# Working Through an Antibody Interface on a DUF4062 Protein

One arginine sets the tone of this site. It sits near the end of a target helix crowded with lysines, and a binder must find a way to live with all that positive charge. The target is a DUF4062 domain-containing protein from Bacillus mycoides, and the binder is an antibody Fv, with a heavy chain (HC) and a light chain (LC).

Every structure and every binding outcome in this document is computed by a model, not measured in an experiment.

Target sequence: MATAYQVLIASPSDVSEQRKKVPEILNKWNTLNSAYYEVVFLPIKWETHTIPEMGDRPQAIINKQIVDNSDILVGTFWTKLGSHTGVAESGTVEEIQEFMKKDKKVMLYFSSAPVVPDSIDFDQYQKLKVFKEECQQKGLYDSYSSLEEFEEKLYNHLTSFAQSQKNKKKRNNQ

Starting design, heavy then light chain: VH: EVQLVESGGGLVQPGGSLRLSCAASGFTLSDYFMHWVRQAPGKGLEWVGWILASKGTTDYADSVKGRFTISADTSKNTAYLQMNSLRAEDTAVYYCAREDFLLLYWGQGTLVTVSS VL: DIQMTQSPSSLSASVGDRVTITCRASQDIGYDLAWYQQKPGKAPKLLIYSASYLQSGVPSRFSGSGSGTDFTLTISSLQPEDFATYYCQQSKTPLLTFGQGTKVEIK

Here is the predicted structure of the unmutated complex.
Amino acid sequence: MATAYQVLIASPSDVSEQRKKVPEILNKWNTLNSAYYEVVFLPIKWETHTIPEMGDRPQAIINKQIVDNSDILVGTFWTKLGSHTGVAESGTVEEIQEFMKKDKKVMLYFSSAPVVPDSIDFDQYQKLKVFKEECQQKGLYDSYSSLEEFEEKLYNHLTSFAQSQKNKKKRNNQ
Amino acid sequence: EVQLVESGGGLVQPGGSLRLSCAASGFTLSDYFMHWVRQAPGKGLEWVGWILASKGTTDYADSVKGRFTISADTSKNTAYLQMNSLRAEDTAVYYCAREDFLLLYWGQGTLVTVSS
Amino acid sequence: DIQMTQSPSSLSASVGDRVTITCRASQDIGYDLAWYQQKPGKAPKLLIYSASYLQSGVPSRFSGSGSGTDFTLTISSLQPEDFATYYCQQSKTPLLTFGQGTKVEIK
């Protein structure tokens, strides 16, 4: 019997291609690997929209419920930290930090693609830099320079996660 | 930042005892399967055993079962290999390793020589 | 116990050669096979897991294949830094076992 993991996708608007790709990567992985590892990865979209600015209180409550019911977080970033409900800066970082406090698995990917200075929100970029430095100190991030590299890294990380769960299952049956 | 440092190796007579330490930094040792793997001079790798300190469980290779004991002190973030009734064939470099999905992080090893 | 037998025990090769190392398990281990590289005086380094997945930071000239009982590590174009001893390791059971090693030497 396969164990299902609910995968929350956190992707700001500047990485929408990565956001769309994650469910496809999960489906591909499941098709090829779920029977062997007895693991299924199920995507949970962050309210199914590009992460916009918003401040609706009911949306924040719904997002907290989604985080609480999620097992794994996949975060992708480039020039900004993003918003889950229009409170992006505090909401996204806070949700990742809540995952870490609960010993939930976090897979973070930071783009090393070139940045055009006039095209960035400097406030968001500074907040992203601070967050990235925190993740570096904890060893909880990877980088990517292309969509293809992101797909390969995520696929491999899903596989290594599944292998670790398989190892634990074998030993718990002793 | 993940780092493992073995210590406690040395020369010991057959039948003697020795305790090896594996000091961990950059992570909480008790959350991971921690392994001991040894390598006799000029020979291959031989798995010795593991501990999962958070659950207090261990397992051992048949070659050392009954003579070796793996333990941990979570307050010191350190794992131990107690080796008793040592034999010449226990002469090896002893590594500790952290299992992520496989043995990804290894220490530098500590040499144990069992000789009269 | 599952015994892992590597072949050959040693080989000599030149830079640029294609190198193939095999590993045979005494019983079906599915895809639960890893490859490690070890240089003298150093700890082993994980190269490949789950038979064919390349560990982060490992050059793409390394590849693994196989399932069941027969597995292969291939180095497509040997480089000077690849002269080392290679070990396979099964993880099908809680009791881990390594192959005896294959030493790759400069010709």
């Amino acid at each position: 019997m396969a164990t299902a993991y609910q995968v929350l996708i956190a992707s700001p608007s500047d990485v929408s291609e990565q956001r769309k790709k994650v469910p496809e990567i999960l489906n591909k992985w499941n098709t090829l690997n779920s029977a062997y590892y007895e693991v299924v990865f199920l995507p949970i979209k962050w309210e199914t929209h590009t992460i916009p600015e918003m401040g609706d209180r009911p949306q924040a409550i719904i997002n907290k419920q989604i985080v609480d019911n999620s097992d794994i977080l996949v975060g992708t970033f480039w020039t900004k930290l993003g918003s889950h409900t229009g409170v992006a800066e505090s909401g996204t970082v806070e949700e990742i930090q809540e995952f870490m406090k609960k010993d939930k698995k976090v897979m973070l990917y930071f783009s090393s693609a070139p940045v055009v200075p006039d095209s960035i929100d400097f406030d968001q970029y500074q907040k992203l830099k601070v967050f990235k430095e925190e993740c570096q100190q904890k060893g909880l991030y990877d980088s990517y320079s292309s969509l293809e590299e992101f797909e390969e890294k995520l696929y491999n990380h899903l596989t290594s996660f599944a292998q670790s769960q398989k190892n634990k299952k074998k030993r718990n049956n002793q | 930042e993940v780092q493992l440092v073995e210590s406690g190796g040395g020369l010991v007579q057959p039948g003697g005892s020795l305790r090896l330490s594996c000091a961990a930094s950059g992570f909480t040792l008790s959350d991971y399967f921690m392994h001991w793997v040894r390598q006799a001079p000029g020979k291959g790798l031989e798995w010795v055993g593991w501990i999962l300190a958070s659950k207090g469980t261990t397992d051992y290779a048949d070659s050392v079962k009954g003579r070796f004991t793996i333990s941990a002190d979570t307050s010191k973030n350190t794992a131990y290999l107690q080796m008793n009734s040592l034999r010449a064939e226990d002469t090896a470099v002893y590594y500790c390793a952290r299992e992520d999905f496989l043995l990804l992080y290894w220490g530098q090893g500590t040499l144990v020589t069992v000789s009269s | 116990d599952i015994q892992m037998t590597q072949s050959p025990s040693s080989l000599s090769a030149s830079v640029g050669d294609r190198v193939t190392i095999t590993c045979r398990a005494s019983q079906d281990i599915g895809y639960d096979l890893a490859w490690y590289q070890q240089k003298p005086g150093k700890a082993p380094k994980l190269l490949i897991y789950s038979a064919s997945y390349l560990q982060s930071g490992v050059p793409s000239r390394f590849s693994g294949s196989g399932s069941g009982t027969d597995f292969t590590l291939t180095i497509s174009s040997l480089q000077p830094e690849d002269f080392a001893t290679y070990y396979c390791q099964q993880s099908k059971t809680p009791l881990l076992t390594f192959g005896q090693g294959t030493k790759v030497e400069i010709k």

Residues are numbered sequentially along each chain, not by an antibody scheme.

The arginine is target Arg171. In the starting design HC Glu99 forms a salt bridge with it, while HC Phe33 and HC Trp50 pack against it. HC Phe101 lies along target Ser160, Gln163 and Ser164. The light chain covers the other side, where LC Tyr31 and LC Asp32 meet target Tyr36, LC Tyr49 and LC Tyr53 reach the helix around target Asn156 and Thr159, and the third LC loop runs beside target Lys170. Each variant below is built on the best design so far.

## 1. LC K92D

Problem: LC Lys92 sits in the third LC loop, where its backbone hydrogen-bonds to target Lys170. The edit swaps a positive side chain for a negative one. Is the interaction with the target likely to be reinforced by K92D?

Solution: Yes, likely reinforced, and the edit is carried forward. Asp92 keeps the backbone hydrogen bond and adds a salt bridge with Lys170, while LC Pro94 gains a backbone hydrogen bond to target Arg171. The probable reason is charge: lysine facing lysine repels, and aspartate attracts.

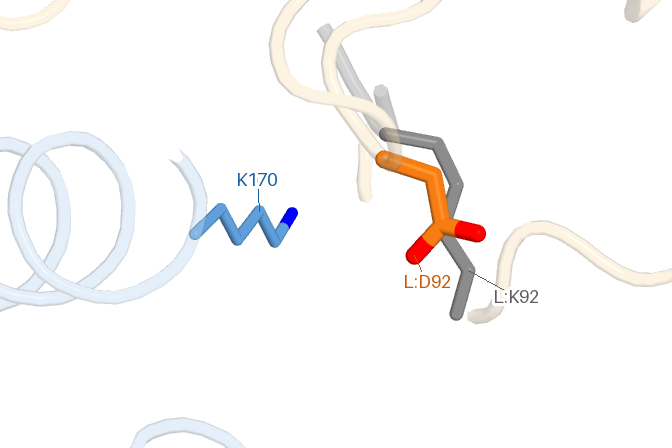
Close-up of LC K92D with target Lys170; the old side chain is gray, the new one orange and the target blue. Throughout, dashed lines are the polar contacts of just the one model drawn; the text goes by what most predictions agree on, which may be fewer bonds.

## 2. HC F33G

Problem: HC Phe33, in the first HC loop, packs its aromatic ring on target Arg171. Glycine has no side chain to offer. Would the F33G variant hurt the binder's grip on the target?

Solution: Yes, it would be expected to weaken binding, and by a large margin, so the best design so far stands. The model does not settle on a trustworthy placement, so no new contacts can be read. Losing the ring that packs on Arg171 is a plausible cause.

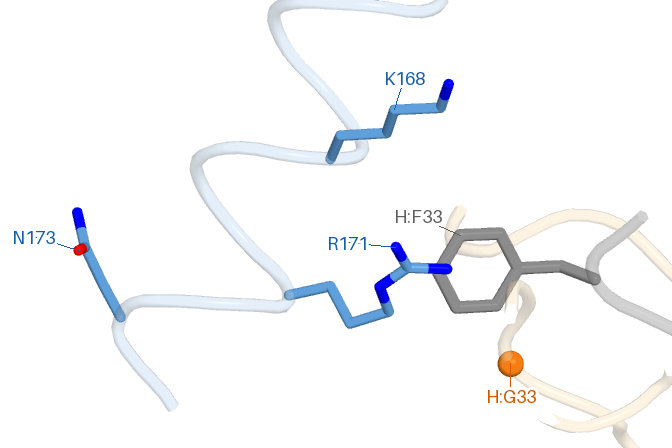
Close-up of HC F33G with target Lys168, Arg171 and Asn173.

## 3. HC E99W and LC Y49N

Problem: HC Glu99, in the third HC loop, hydrogen-bonds to target Asn167 and forms a salt bridge with target Arg171. LC Tyr49, a framework residue, uses its side chain to hydrogen-bond to the backbone of target Asn156 and packs on Thr159 and Ser160. Were the binder to carry E99W and Y49N together, how would it fare against the target relative to the running best?

Solution: Likely far worse than the reference, which is kept. No dependable pose emerges for either new residue. Tryptophan cannot replace the negative charge facing Arg171, which may contribute, but the pair of edits leaves the blame undivided.

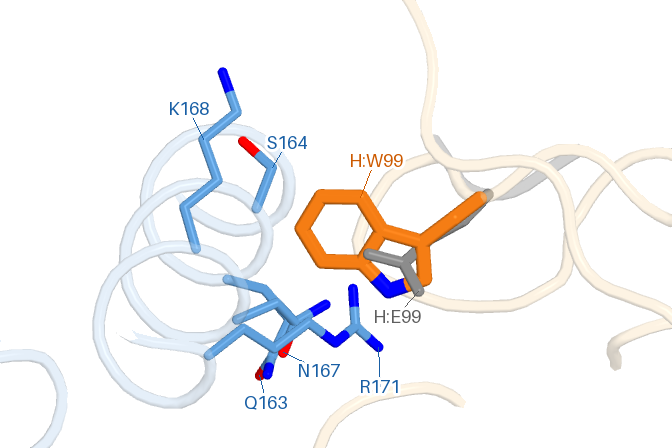
Close-up of HC E99W, laid onto the earlier design's pose, with target Gln163, Ser164, Asn167, Lys168 and Arg171.

## 4. LC L96I

Problem: LC Leu96, late in the third LC loop, only grazes target Arg171. Isoleucine is a similarly sized, equally greasy replacement. Is the interaction with the target likely to be reinforced by L96I?

Solution: No, likely left as is, and the edit is not kept. Ile96 grazes Arg171 just as Leu96 does. So slight a change in shape at so light a contact plausibly matters little.

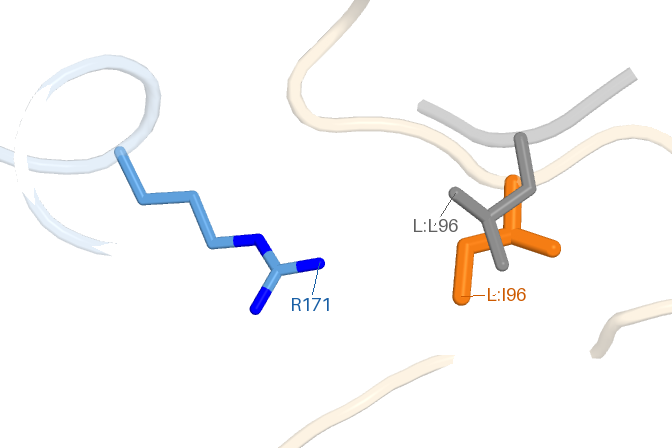
Close-up of LC L96I with target Arg171.

## 5. HC F101Y

Problem: HC Phe101, in the third HC loop, packs on target Ser160, Gln163 and Ser164, and its backbone hydrogen-bonds to target Asn167. Tyrosine keeps the ring and adds a hydroxyl. Would the F101Y variant hurt the binder's grip on the target?

Solution: No, the prediction is that it would improve it, and Tyr101 joins the best design so far. Its contacts are the same as those of Phe101, so they do not explain the gain. A more polar ring may simply suit these polar neighbors.

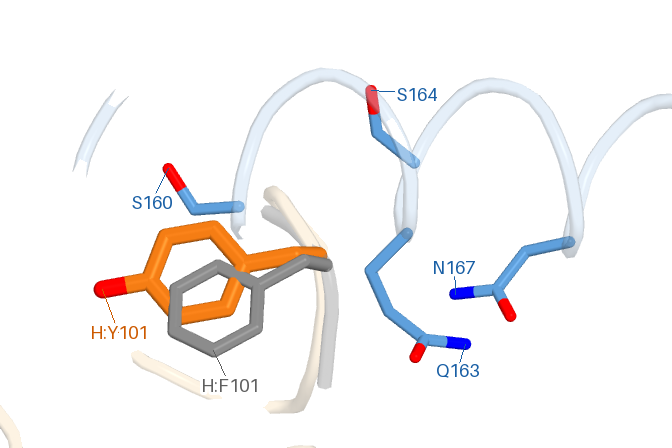
Close-up of HC F101Y with target Ser160, Gln163, Ser164 and Asn167.

## 6. HC Y101E and LC D92L

Problem: HC Tyr101 now packs on target Ser160, Gln163 and Ser164, with its backbone hydrogen bond to Asn167. LC Asp92 holds target Lys170 by a backbone hydrogen bond and a salt bridge. Were the binder to carry Y101E and D92L, how would it fare against the target relative to the running best?

Solution: Likely far worse than the reference, so neither edit is kept. The variant has no reliable modelled pose. One edit removes an aromatic ring and the other a negative charge; either loss could matter, and this variant cannot separate them.

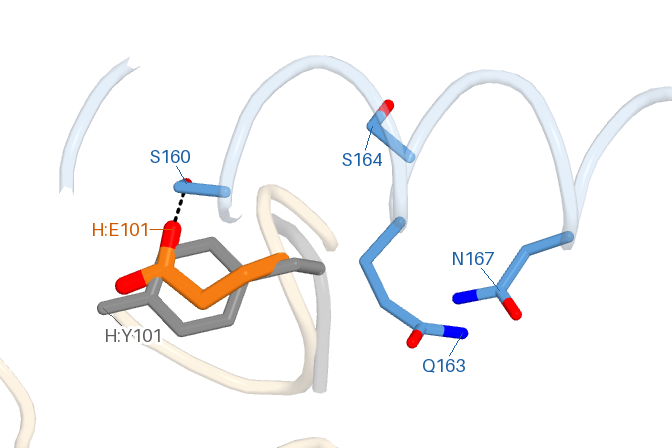
Close-up of HC Y101E with target Ser160, Gln163, Ser164 and Asn167.

## 7. HC A53P

Problem: HC Ala53 lies in the second HC loop and has no lasting contact with the target. Proline is stiffer. Is the interaction with the target likely to be reinforced by A53P?

Solution: No, likely left as is, and the best design so far is unchanged. Pro53 makes no lasting contact either, which fits the flat result.

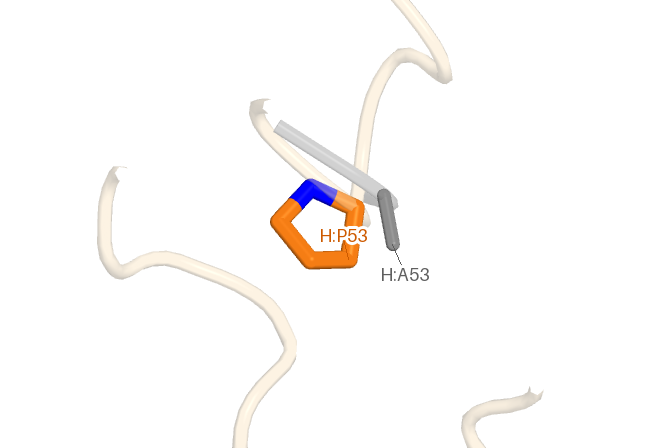
Close-up of HC A53P, where no target residue is close enough to be drawn.

## 8. LC Y31L

Problem: LC Tyr31, in the first LC loop, packs on target Tyr36 and hydrogen-bonds to it through its backbone. Leucine is greasy but not aromatic. Would the Y31L variant hurt the binder's grip on the target?

Solution: No, binding should hold steady by the model's reckoning, and Tyr31 stays. Leu31 retains both the packing and the backbone bond. A greasy side chain seems to be enough here, ring or no ring.

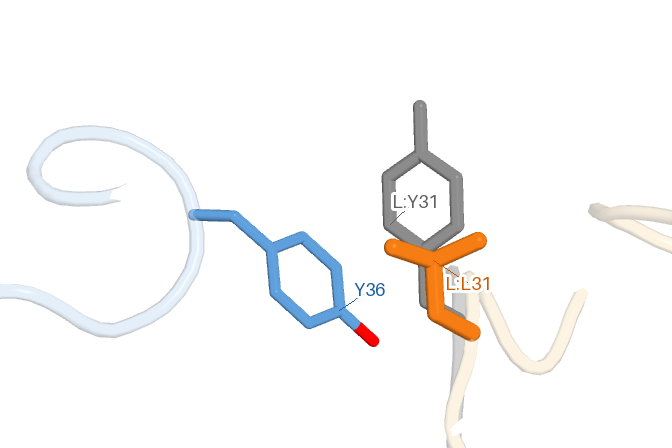
Close-up of LC Y31L with target Tyr36.

## 9. LC D32E and LC Y53H

Problem: LC Asp32, in the first LC loop, hydrogen-bonds to target Tyr36 through both backbone and side chain, and forms salt bridges with Lys166 and Lys170. LC Tyr53, in the second LC loop, packs on target Tyr155 and Thr159. Were the binder to carry D32E and Y53H, how would it fare against the target relative to the running best?

Solution: Likely worse than the reference, which is retained. Glu32 keeps every one of those contacts and adds a hydrogen bond to Gln163, but His53 loses Tyr155, and LC Asp92 drops its backbone bond to Lys170. Those losses may outweigh the gains, though the two edits cannot be judged apart.

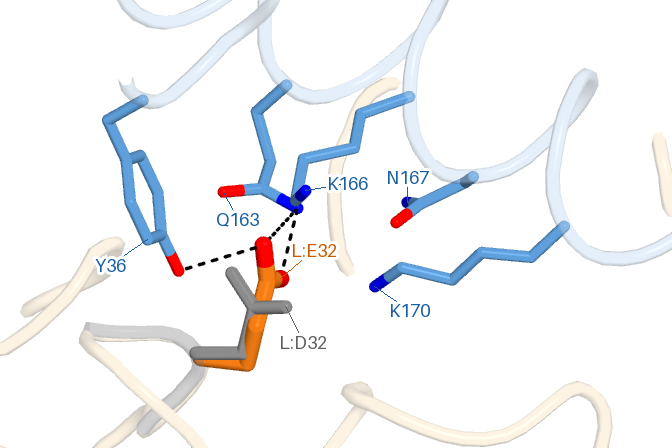
Close-up of LC D32E with target Tyr36, Gln163, Lys166, Asn167 and Lys170.

## 10. HC Y101A

Problem: HC Tyr101 still packs on target Ser160, Gln163 and Ser164 and bonds to Asn167 through its backbone. Alanine trims the side chain to a stub. Is the interaction with the target likely to be reinforced by Y101A?

Solution: No, likely undermined, so Tyr101 stays. Ala101 keeps the backbone bond to Asn167 and gains one to Ser160, but it no longer packs on Ser164, and LC Pro94 loses its backbone bond to Arg171. The smaller side chain probably covers too little of the helix.

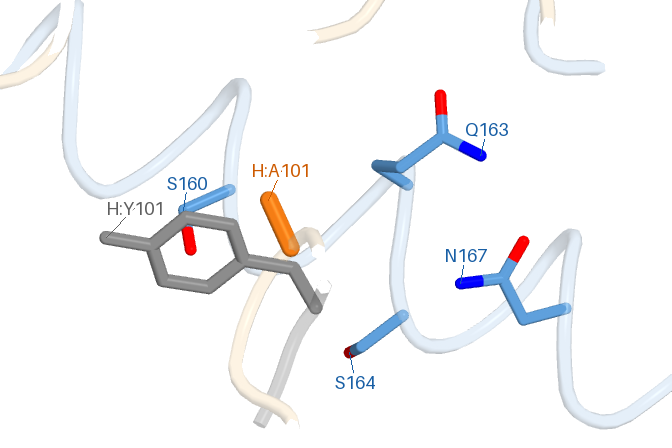
Close-up of HC Y101A with target Ser160, Gln163, Ser164 and Asn167.

## 11. LC D92F

Problem: LC Asp92 pairs a backbone hydrogen bond to target Lys170 with a salt bridge to the same residue. Phenylalanine is large and uncharged. Would the D92F variant hurt the binder's grip on the target?

Solution: Yes, it would be predicted to weaken binding, and Asp92 remains. Phe92 keeps the backbone bond but not the salt bridge. The missing negative charge is the likeliest reason.

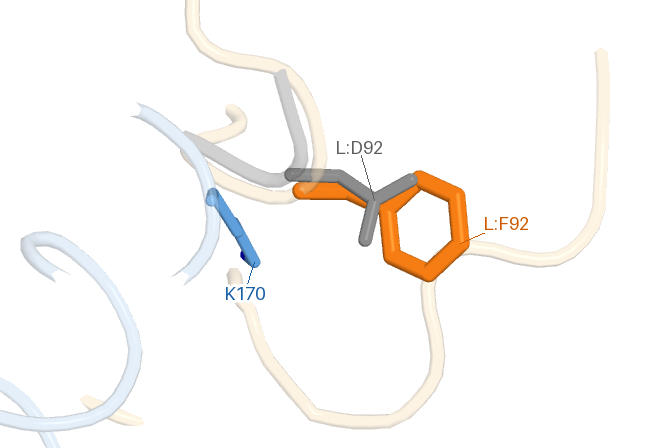
Close-up of LC D92F with target Lys170.

## 12. HC Y101L

Problem: HC Tyr101 returns, with its packing on target Ser160, Gln163 and Ser164 and its backbone bond to Asn167. Leucine has bulk but no ring. Were the binder to carry Y101L, how would it fare against the target relative to the running best?

Solution: Likely far worse than the reference, which stays in place. The model gives no pose worth trusting. Greasy bulk alone does not seem to stand in for an aromatic ring here.

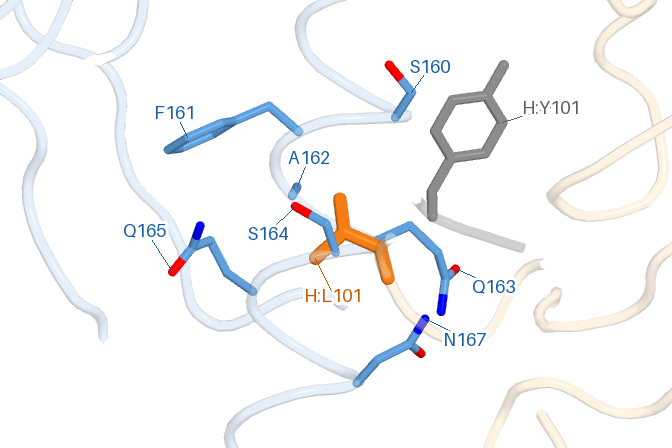
Close-up of HC Y101L, laid onto the earlier design's pose, with target Ser160, Phe161, Ala162, Gln163, Ser164, Gln165 and Asn167.

## 13. LC Y49S

Problem: LC Tyr49 hydrogen-bonds through its side chain to the backbone of target Asn156 and packs on Ser160. Serine is polar but short. Is the interaction with the target likely to be reinforced by Y49S?

Solution: No, likely undermined, and Tyr49 is kept. Ser49 has no lasting contact with the target, so both the bond and the packing disappear. It is probably too small to do the tyrosine's job.

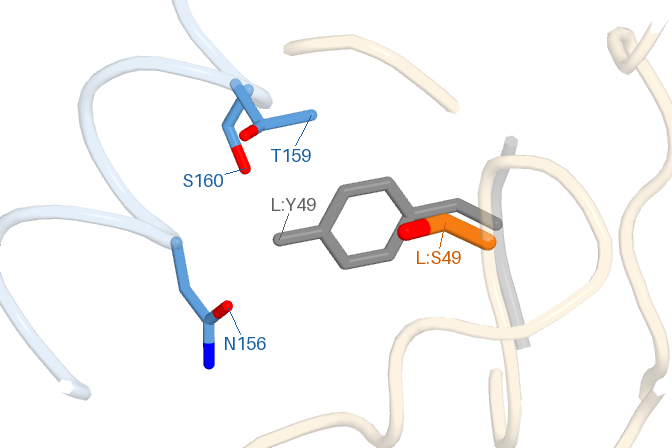
Close-up of LC Y49S with target Asn156, Thr159 and Ser160.

## 14. HC K55N and HC L102N

Problem: HC Lys55, in the second HC loop, has no lasting target contact, and HC Leu102, in the third, lightly brushes target Gln163. Would the variant with K55N and L102N hurt the binder's grip on the target?

Solution: Yes, it would be expected to weaken binding severely, so both edits are dropped. No trustworthy pose is available, and the slight contacts beforehand do not explain so large a fall. Nor can either edit be singled out.

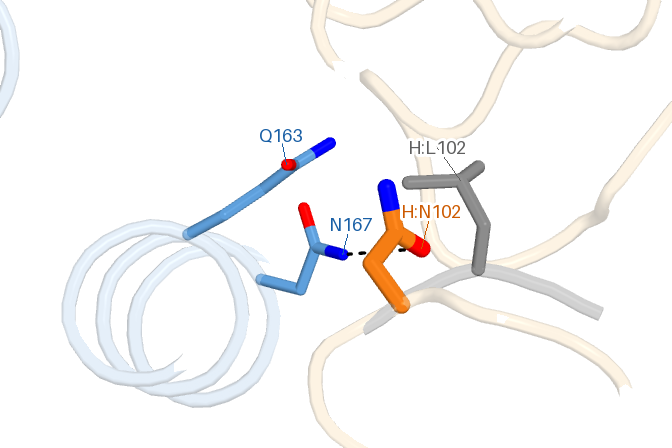
Close-up of HC L102N with target Gln163 and Asn167.

## 15. LC S91F

Problem: LC Ser91, in the third LC loop, hydrogen-bonds to target Lys170 through its backbone. Phenylalanine adds a large ring. Were the binder to carry S91F, how would it fare against the target relative to the running best?

Solution: Likely worse than the reference, and Ser91 stays. Yet the contacts look richer: Phe91 keeps its backbone bond and packs on Gln163, LC Tyr49 packs on Thr159, and LC Tyr53 hydrogen-bonds to Asn33. They do not explain the drop, though the ring may be too bulky for this spot.

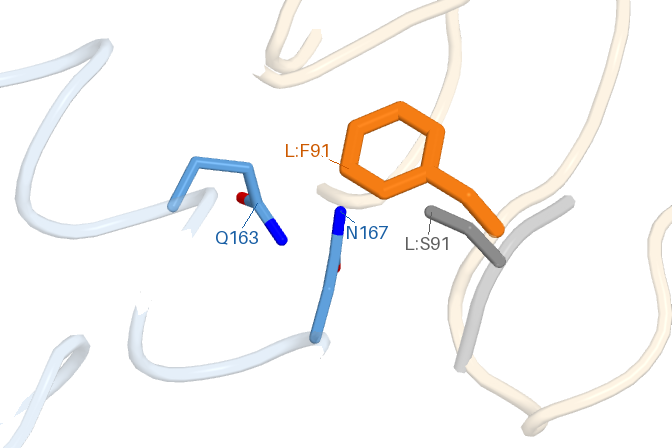
Close-up of LC S91F with target Gln163 and Asn167.

## 16. HC L102E and LC S91G

Problem: HC Leu102 lightly brushes target Gln163, and LC Ser91 offers its backbone bond to Lys170. One edit brings in a negative charge, the other removes a small side chain. Is the interaction with the target likely to be reinforced by L102E and S91G together?

Solution: Yes, likely reinforced, and both edits are carried forward. Glu102 still only brushes Gln163, Gly91 keeps the backbone bond, and LC Asp92 loses its own to Lys170. These contacts do not explain the gain. Added negative charge near a basic helix may help, but the credit cannot be divided.

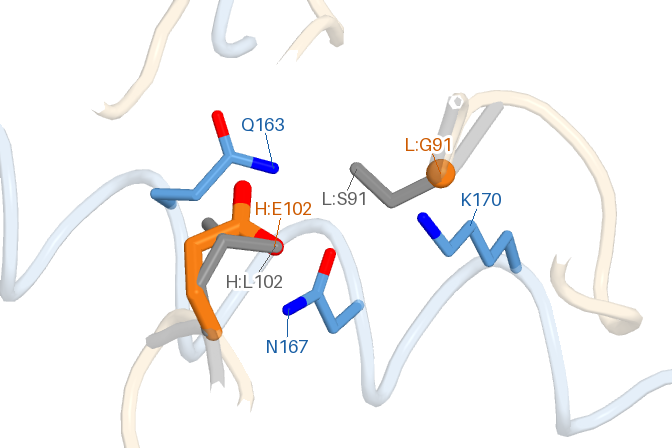
Close-up of LC S91G and HC L102E with target Gln163, Asn167 and Lys170.

## 17. LC T93E and LC P94Q

Problem: LC Thr93 lightly touches target Lys170, and its neighbor LC Pro94 hydrogen-bonds to Arg171 through its backbone. Would the variant with T93E and P94Q hurt the binder's grip on the target?

Solution: Yes, it would be predicted to weaken binding greatly, and neither edit is kept. Glu93 touches Lys170 no more than before. Gln94 packs on Arg171 but loses the backbone bond, and LC Asp32 loses its backbone bond to Tyr36 and its salt bridge with Lys166. Those losses fit the fall, though not which edit causes them.

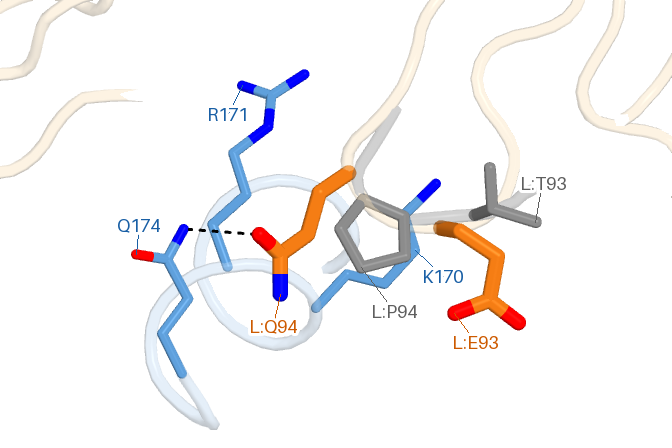
Close-up of LC P94Q and LC T93E with target Lys170, Arg171 and Gln174.

## The final design

The overall best is the variant from problem 16, which carries LC K92D, HC F101Y, HC L102E and LC S91G. It is predicted to bind far better than the starting design.

Final design, heavy then light chain: VH: EVQLVESGGGLVQPGGSLRLSCAASGFTLSDYFMHWVRQAPGKGLEWVGWILASKGTTDYADSVKGRFTISADTSKNTAYLQMNSLRAEDTAVYYCAREDYELLYWGQGTLVTVSS VL: DIQMTQSPSSLSASVGDRVTITCRASQDIGYDLAWYQQKPGKAPKLLIYSASYLQSGVPSRFSGSGSGTDFTLTISSLQPEDFATYYCQQGDTPLLTFGQGTKVEIK

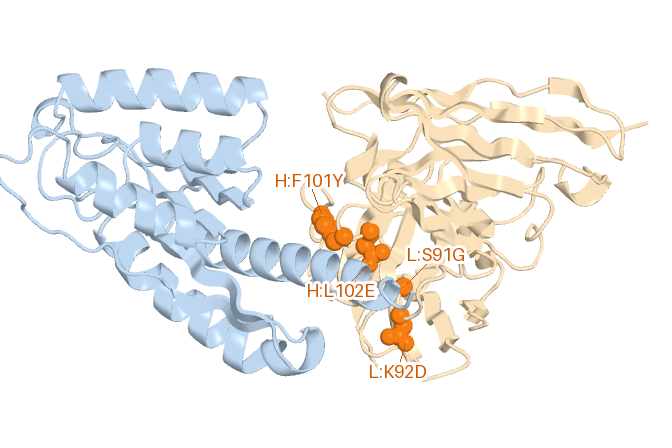
The whole final complex, with the target pale blue, the binder pale orange and the side chains that differ from the start shown as orange spheres.

## What this target wants from a binder

The predictions favor negative charge facing the basic helix. HC Glu99 meets Arg171 and LC Asp32 meets Lys166. At LC position 92, aspartate fares better than lysine or phenylalanine, although its contact with Lys170 is no longer among the steady ones in the final model, so that salt bridge deserves some caution.

They also favor aromatic rings in a few places. HC position 101 prefers tyrosine to phenylalanine, alanine or leucine, and glutamate fell in a paired variant. HC Phe33 should keep its ring on Arg171 rather than shrink to glycine. LC Tyr49 seems to need both reach and a polar group, since serine loses its contacts. LC position 31 is more relaxed and accepts leucine.

At LC position 91, a small residue looks safer than a bulky one, though glycine was tried only alongside HC L102E. LC Pro94 is best left alone for now, as its one replacement came with a second edit. HC position 53 and LC position 96 tolerate the mild changes tried. The main things to avoid are stripping away the rings or negative charges that face the helix, and assuming that more contacts mean a better binder: LC S91F gains contacts and is still predicted to do worse.